Engineering a nanobody against a Bradyrhizobium DUF5615 domain-containing protein

Target, the DUF5615 domain-containing protein: MFYLIDAQLPPGLAEAMRRSGYDAAHVAEFAMANATDGAIWNEAISRSAVLITKDRDFSLLRAAKRQGPIVLWVRVGNIDNRTLVRQFLAAMPQIVEAVARGEAVIEFVGS

Starting nanobody, numbered sequentially along the chain: QVQLVESGGGLVQAGGSLRLSCAASGRTSSIIRMGWFRQAPGKERDIVAAIEWDDGSTYYADSVKGRFTISRDNAKNTVYLQMNSLKPEDTAVYYCNALSRTRLGFGLSHSWGQGTQVTVSS

Structure prediction before any mutation:
Amino acid sequence: MFYLIDAQLPPGLAEAMRRSGYDAAHVAEFAMANATDGAIWNEAISRSAVLITKDRDFSLLRAAKRQGPIVLWVRVGNIDNRTLVRQFLAAMPQIVEAVARGEAVIEFVGS
Amino acid sequence: QVQLVESGGGLVQAGGSLRLSCAASGRTSSIIRMGWFRQAPGKERDIVAAIEWDDGSTYYADSVKGRFTISRDNAKNTVYLQMNSLKPEDTAVYYCNALSRTRLGFGLSHSWGQGTQVTVSS
């Protein structure tokens, strides 16, 4: 499973996911840090990716479509990037299970 | 697990107003967002408006900003869509949607109403 991390999340999340054995990239690695939401959405489709994002709009777009990428909606409060990355990686076993169940939208709220 | 019942659709002349209602029942404590989607003939379903259950923040599609208002009744698990200055382009089936937490953790599921027809004549 490929994980595509949207621009509002830290590039370090992609690095940490790769170190833990997950297939992940940040959109900046494809020169898409300033891409439109539509371009990001289409990139996630073309890669068969799980789209990891803070943007509520992707969860709404997924509801409107019969098909699309799994949207992993990050709903964390005001935490630093190091804490976010640590908490996210700790949740990856449950995230993998939700992806395997075919959940169209997955929520991450932190610990 | 969450059931949605819509009402308030109908036929109205351009420039008119309608108010849609959607009452939620069942596992309503699991709801995190409710909203309205619409589907015109030959088109895909599209977001109209949404309201977050936690903080009450709202979303509106650009085509309806300033004309439509989503609101909720905290006591009744009900959302409303006040539709003003209606245009023929607003003609569609309007669907209530709820996004809810599942029991299996991390997953979110959608519930949909049956839809209510809104027809705006010129």

All structures and binding effects described here are predictions from modelled interfaces, not measurements.

1. L104V+L108E ranks far worse than the starting design, the first incumbent. Originally, binder L104 rests against target R101, while binder L108 forms a backbone hydrogen bond with target V105 and lies against V105 and E107. The variant has no reliable docking position. A glutamate beside target E107 could be repelled, but the two replacements cannot be judged separately.

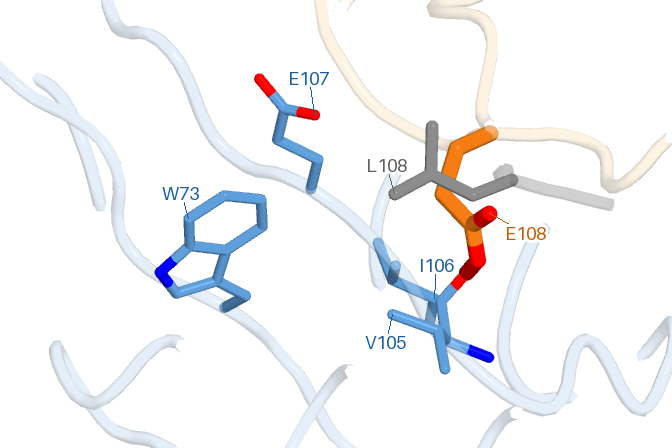
L108E beside target V105 and E107, with the old side chain gray, the new one orange and target residues blue. These views use one predicted model apiece and draw its polar contacts as dashes; the discussion ignores those that don't recur across predictions.

2. Y59E+F106W underperforms the incumbent by a wide margin in silico. Binder Y59 had touched target D57 and L60, and binder F106 had nestled against target A91, Q94 and I95. The model cannot place this variant with any certainty. Negative charge near D57 and extra bulk at position 106 are both possible causes.

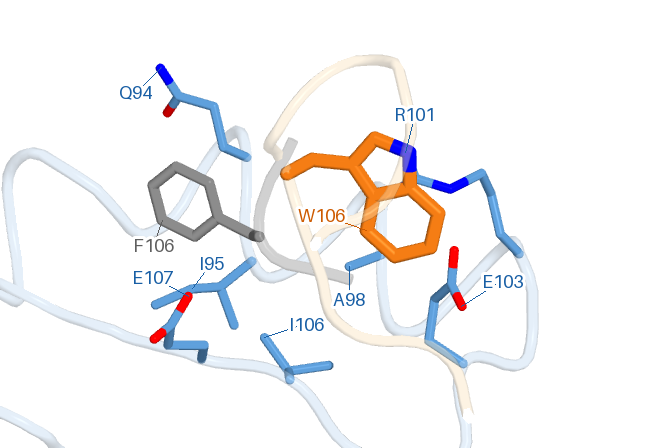
F106W, with the variant laid onto the earlier pose, near target Q94, I95 and I106.

3. L108Y+H110Y is much less likely to bind, by the model. In the incumbent, these CDR3 positions cover target V105 and E107 and the helix residue A63, respectively. With tyrosines at both, no dependable complex emerges, perhaps because the larger rings do not fit against this surface.

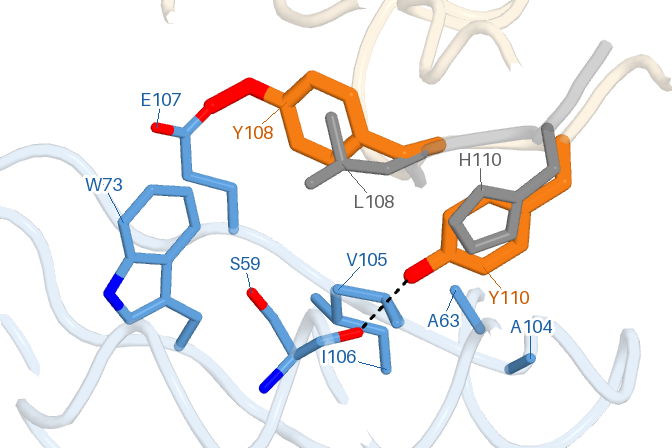
L108Y+H110Y near target A63, V105 and E107.

4. R33I ranks worse than the incumbent. In CDR1, the arginine hydrogen-bonds to target S59 and lies along S59 and L60. Isoleucine cannot make that bond and touches target R56 and W73 instead. Binder D54 also loses its salt bridge to target R75, and binder I47 leaves target L60. The new packing apparently does not repay these losses.

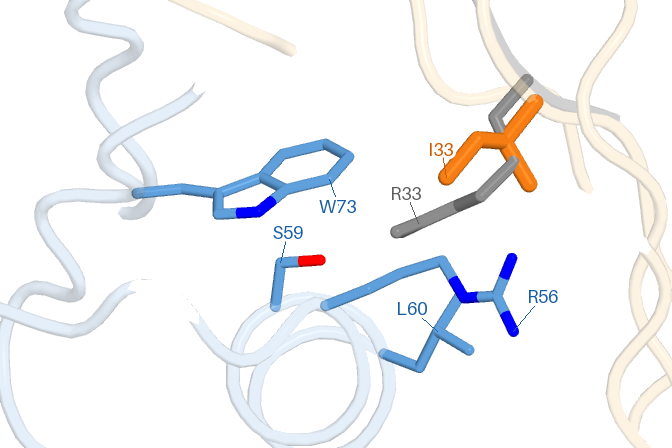
R33I among target R56, S59, L60 and W73.

5. Y59P+F106L outperforms the starting design in silico and becomes the incumbent. In CDR2, proline keeps the contact with target L60 and exchanges D57 for R56. In CDR3, leucine retains target Q94, I95 and the backbone hydrogen bond to E107, while trading A91 for I106 in the strand. A smaller hydrophobic residue may sit more comfortably between helix and strand, although either replacement could account for the gain. It comes despite lost links from binder I47, E52 and T58 to target L60, R75 and R56, respectively.

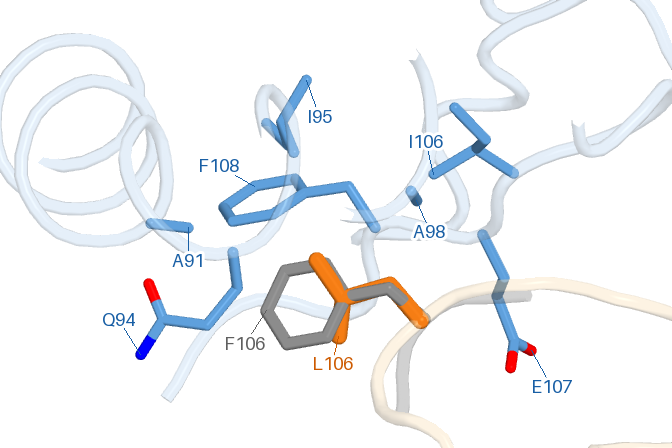
F106L near target A91, Q94, I95 and I106.

6. H110L ranks better and is carried forward. Both side chains touch target A63, but its methyl group offers histidine no polar partner, so leucine is plausibly the better match. Elsewhere, binder L99 gains contact with target W73, and binder L104 moves off target R101.

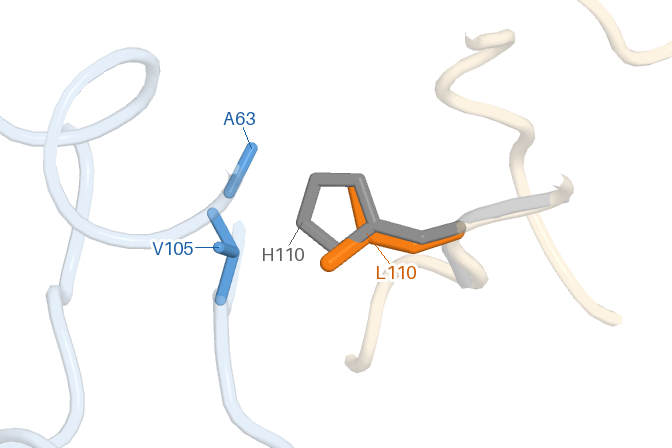
H110L beside target A63 and V105.

7. L99M+T102K is more likely to bind than the incumbent, by the model, and takes its place. The longer, flexible methionine keeps leucine's contact with target W73 and also reaches V105. Binder T102 had no lasting partner, whereas lysine forms a salt bridge with target E103. Both CDR3 replacements suit their surroundings, and their contributions are not separated.

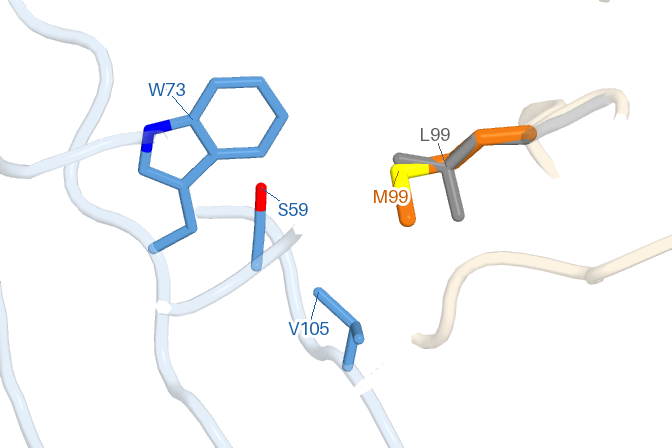
L99M near target S59, W73 and V105.

8. L106W underperforms in silico. Tryptophan preserves leucine's contacts with target Q94 and I95 and its backbone bond to E107, and adds A91 and F108. However, binder M99 loses target W73. The large ring may shift CDR3 at the expense of packing elsewhere, which would also fit the result of variant 2.

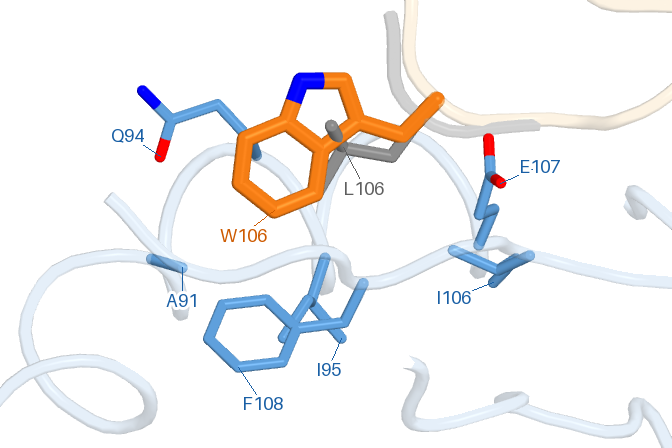
L106W among target A91, Q94, I95 and F108.

9. I32R+D54S ranks far below the incumbent. Binder I32 only grazes target W73, R75 and E107. Arginine forms a salt bridge with E107 but puts positive charge near R75, and binder R101 loses both its own bridge to E107 and its proximity to R75. Serine reduces the D54 salt bridge with target R75 to a hydrogen bond. Although binder E52 now pairs with R75, the rearranged charges seem a poor exchange, and binder M99 also loses target V105.

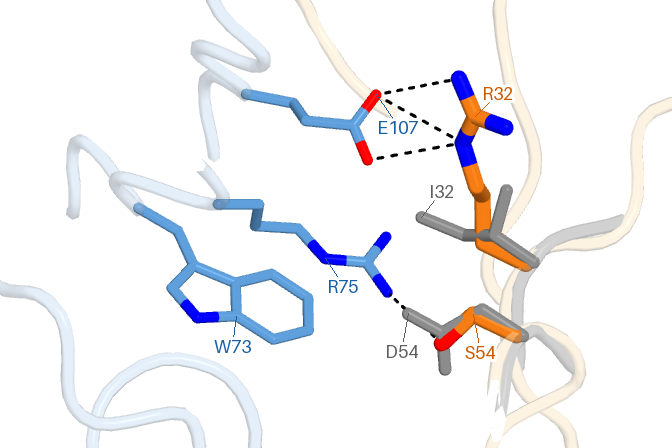
I32R+D54S near target W73, R75 and E107.

10. M99L+L108A is less likely to bind, by the model. Leucine at binder position 99 still touches target W73 and V105. Alanine keeps the backbone bond and contact with V105 but no longer reaches target E107. Binder A50 takes over from P59 at target L60, and binder K102 settles against target E103. Thinner packing at position 108 is a reasonable explanation, though the reversion at 99 may contribute.

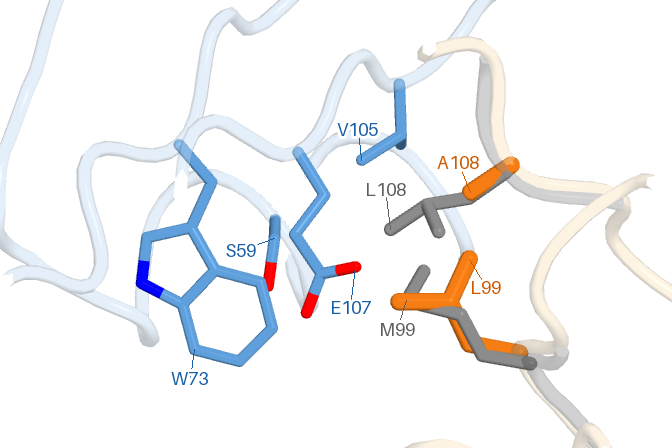
M99L+L108A near target W73, V105 and E107.

11. S57G ranks about level with the incumbent, which is retained. The CDR2 serine hydrogen-bonds to target R56, while glycine merely brushes it. That bond appears to add little, perhaps because water can satisfy the same groups.

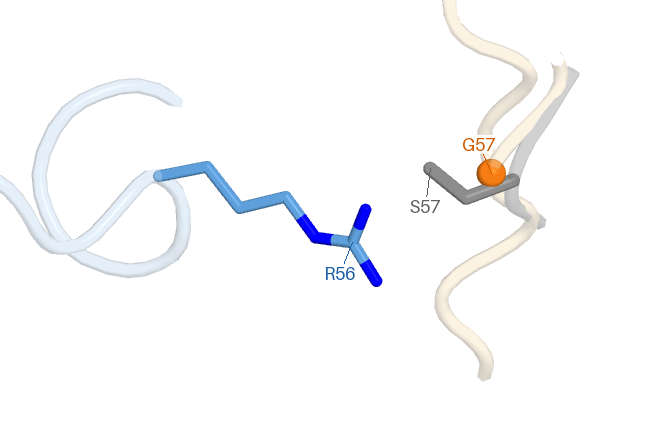
S57G beside target R56.

12. I32T underperforms the incumbent in silico. Isoleucine lightly touches target W73, R75 and E107, and the smaller, polar threonine skims only R75. Binder E52 gains a salt bridge to R75, but binder R33 stops packing against target S59. Such slight direct contacts explain little; I32 may instead help position its neighbor R33.

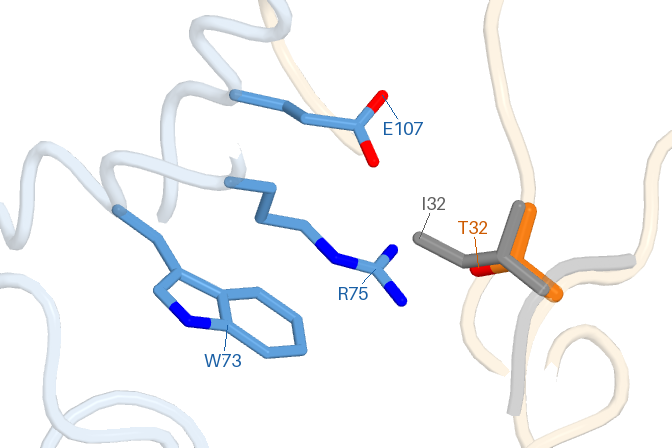
I32T near target W73, R75 and E107.

13. R33H+L110S ranks far worse. Histidine touches target L60 and W73 but, like isoleucine in variant 4, gives up the hydrogen bond to S59. Serine scarcely reaches target A63, which leucine had covered. The surrounding contacts also shift: binder F37 moves from A63 to L60, I47 and A50 join it there, P59 leaves L60, and M99 leaves W73. Either replacement could have unsettled the fit against the helix.

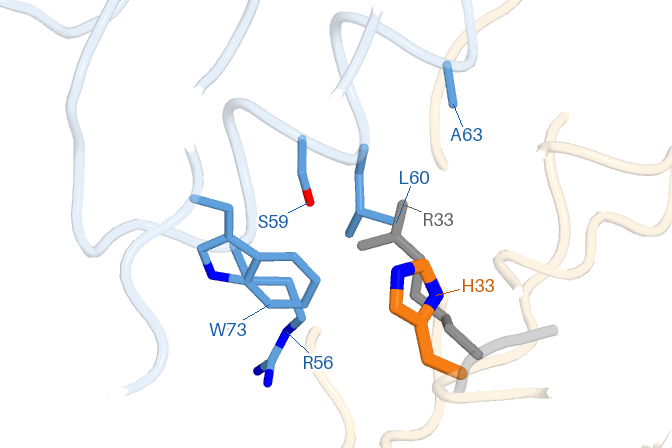
R33H among target S59, L60, A63 and W73.

14. By the model, S57Q+L108R is far less likely to bind. Glutamine leans against target R56 without serine's hydrogen bond, a loss that cost little in variant 11. Arginine keeps the backbone bond to target V105 but loses the packing against it, and forms a salt bridge with E107 as binder R101 loses its own. Binder K102 gains packing with target E103. The likelier problem is that arginine sacrifices a hydrophobic contact to take over an already paired charge, though it is not tested alone.

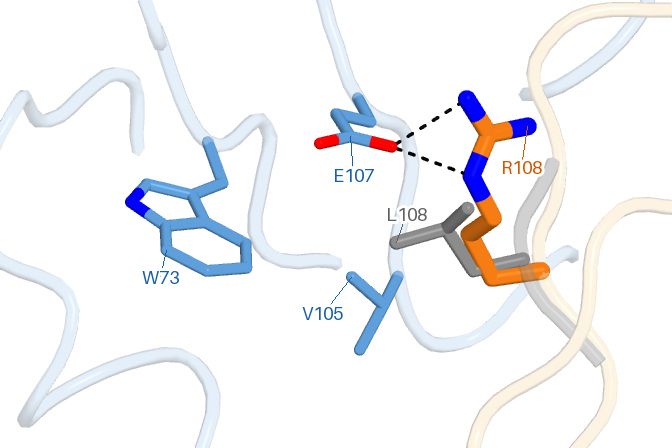
L108R near target W73, V105 and E107.

15. L108Y underperforms heavily in silico. Leucine bonds through its backbone to target V105 and fits against V105 and E107; with tyrosine, the model finds no trustworthy binding arrangement. This replacement alone thus gives the same kind of result as variant 3, suggesting that the site has little room for an aromatic ring.

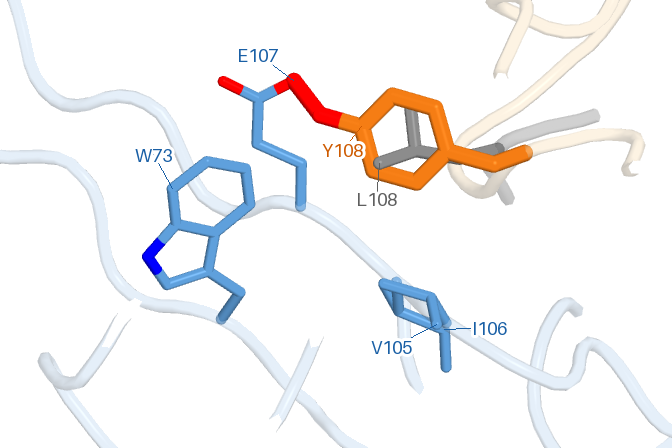
L108Y near target W73, V105, I106 and E107.

16. L104G ranks far worse than the incumbent. Neither leucine nor glycine holds a persistent contact with the target here, yet the nanobody docks differently. Direct contacts do not explain the result. Leucine may support the shape of CDR3, which a second glycine beside binder G105 could loosen.

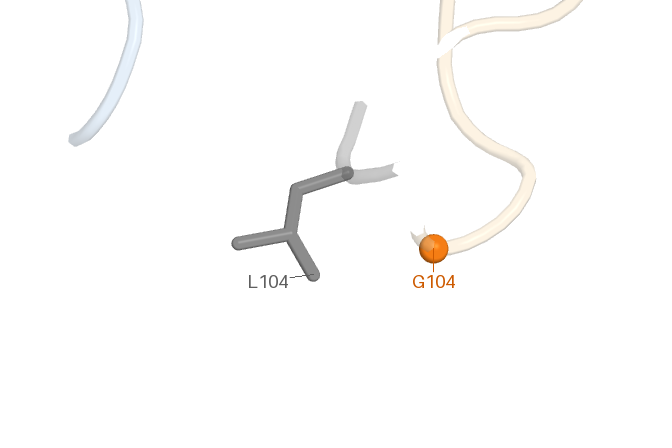
L104G, with the old binder laid onto the new pose and no target residue close enough to draw.

The best design overall is variant 7, which carries Y59P+L99M+T102K+F106L+H110L. It ranks far better than the starting design, and its interface is predicted with confidence.

Final sequence: QVQLVESGGGLVQAGGSLRLSCAASGRTSSIIRMGWFRQAPGKERDIVAAIEWDDGSTPYADSVKGRFTISRDNAKNTVYLQMNSLKPEDTAVYYCNAMSRKRLGLGLSLSWGQGTQVTVSS

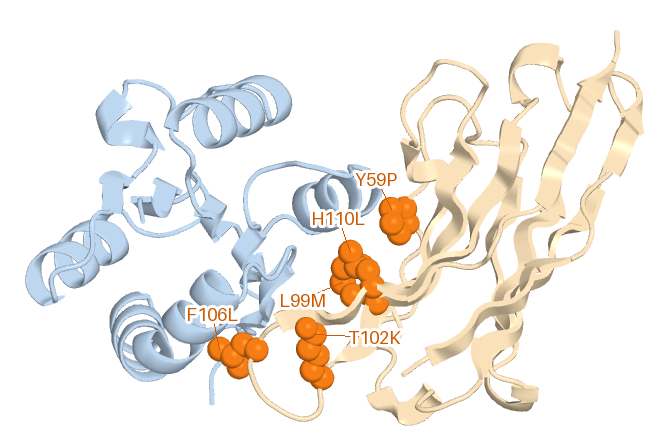
The final complex, with the target pale blue, the binder pale orange and side chains that differ from the start as orange spheres.

For this target, the predictions favor a CDR3 that pairs with the strand from V105 to E107 through the backbone of binder positions 106 and 108, with moderately sized hydrophobic side chains around it. Leucine suits position 106, against target Q94 and I95, and position 108, against V105 and E107. Binder M99 covers target W73 and V105. On the nearby helix, target A63 is met by binder L110 and the framework residues F37 and W112, while binder P59 lies against target R56 and L60.

The favored polar contacts are the hydrogen bond from binder R33 to target S59 and the salt bridges from binder D54 to target R75, binder R101 to target E107, binder K102 to target E103, and binder E44 to target K65. Binder position 57 tolerates glycine, whereas I32 and L104 are best kept despite making little direct contact.

The predictions argue against tryptophan at binder position 106, tyrosine at 108, and replacing R33. With less certainty, because they come from paired replacements, they also disfavor charged or very small residues at 108, serine at 110, and added positive charge that competes with binder R101 for target E107.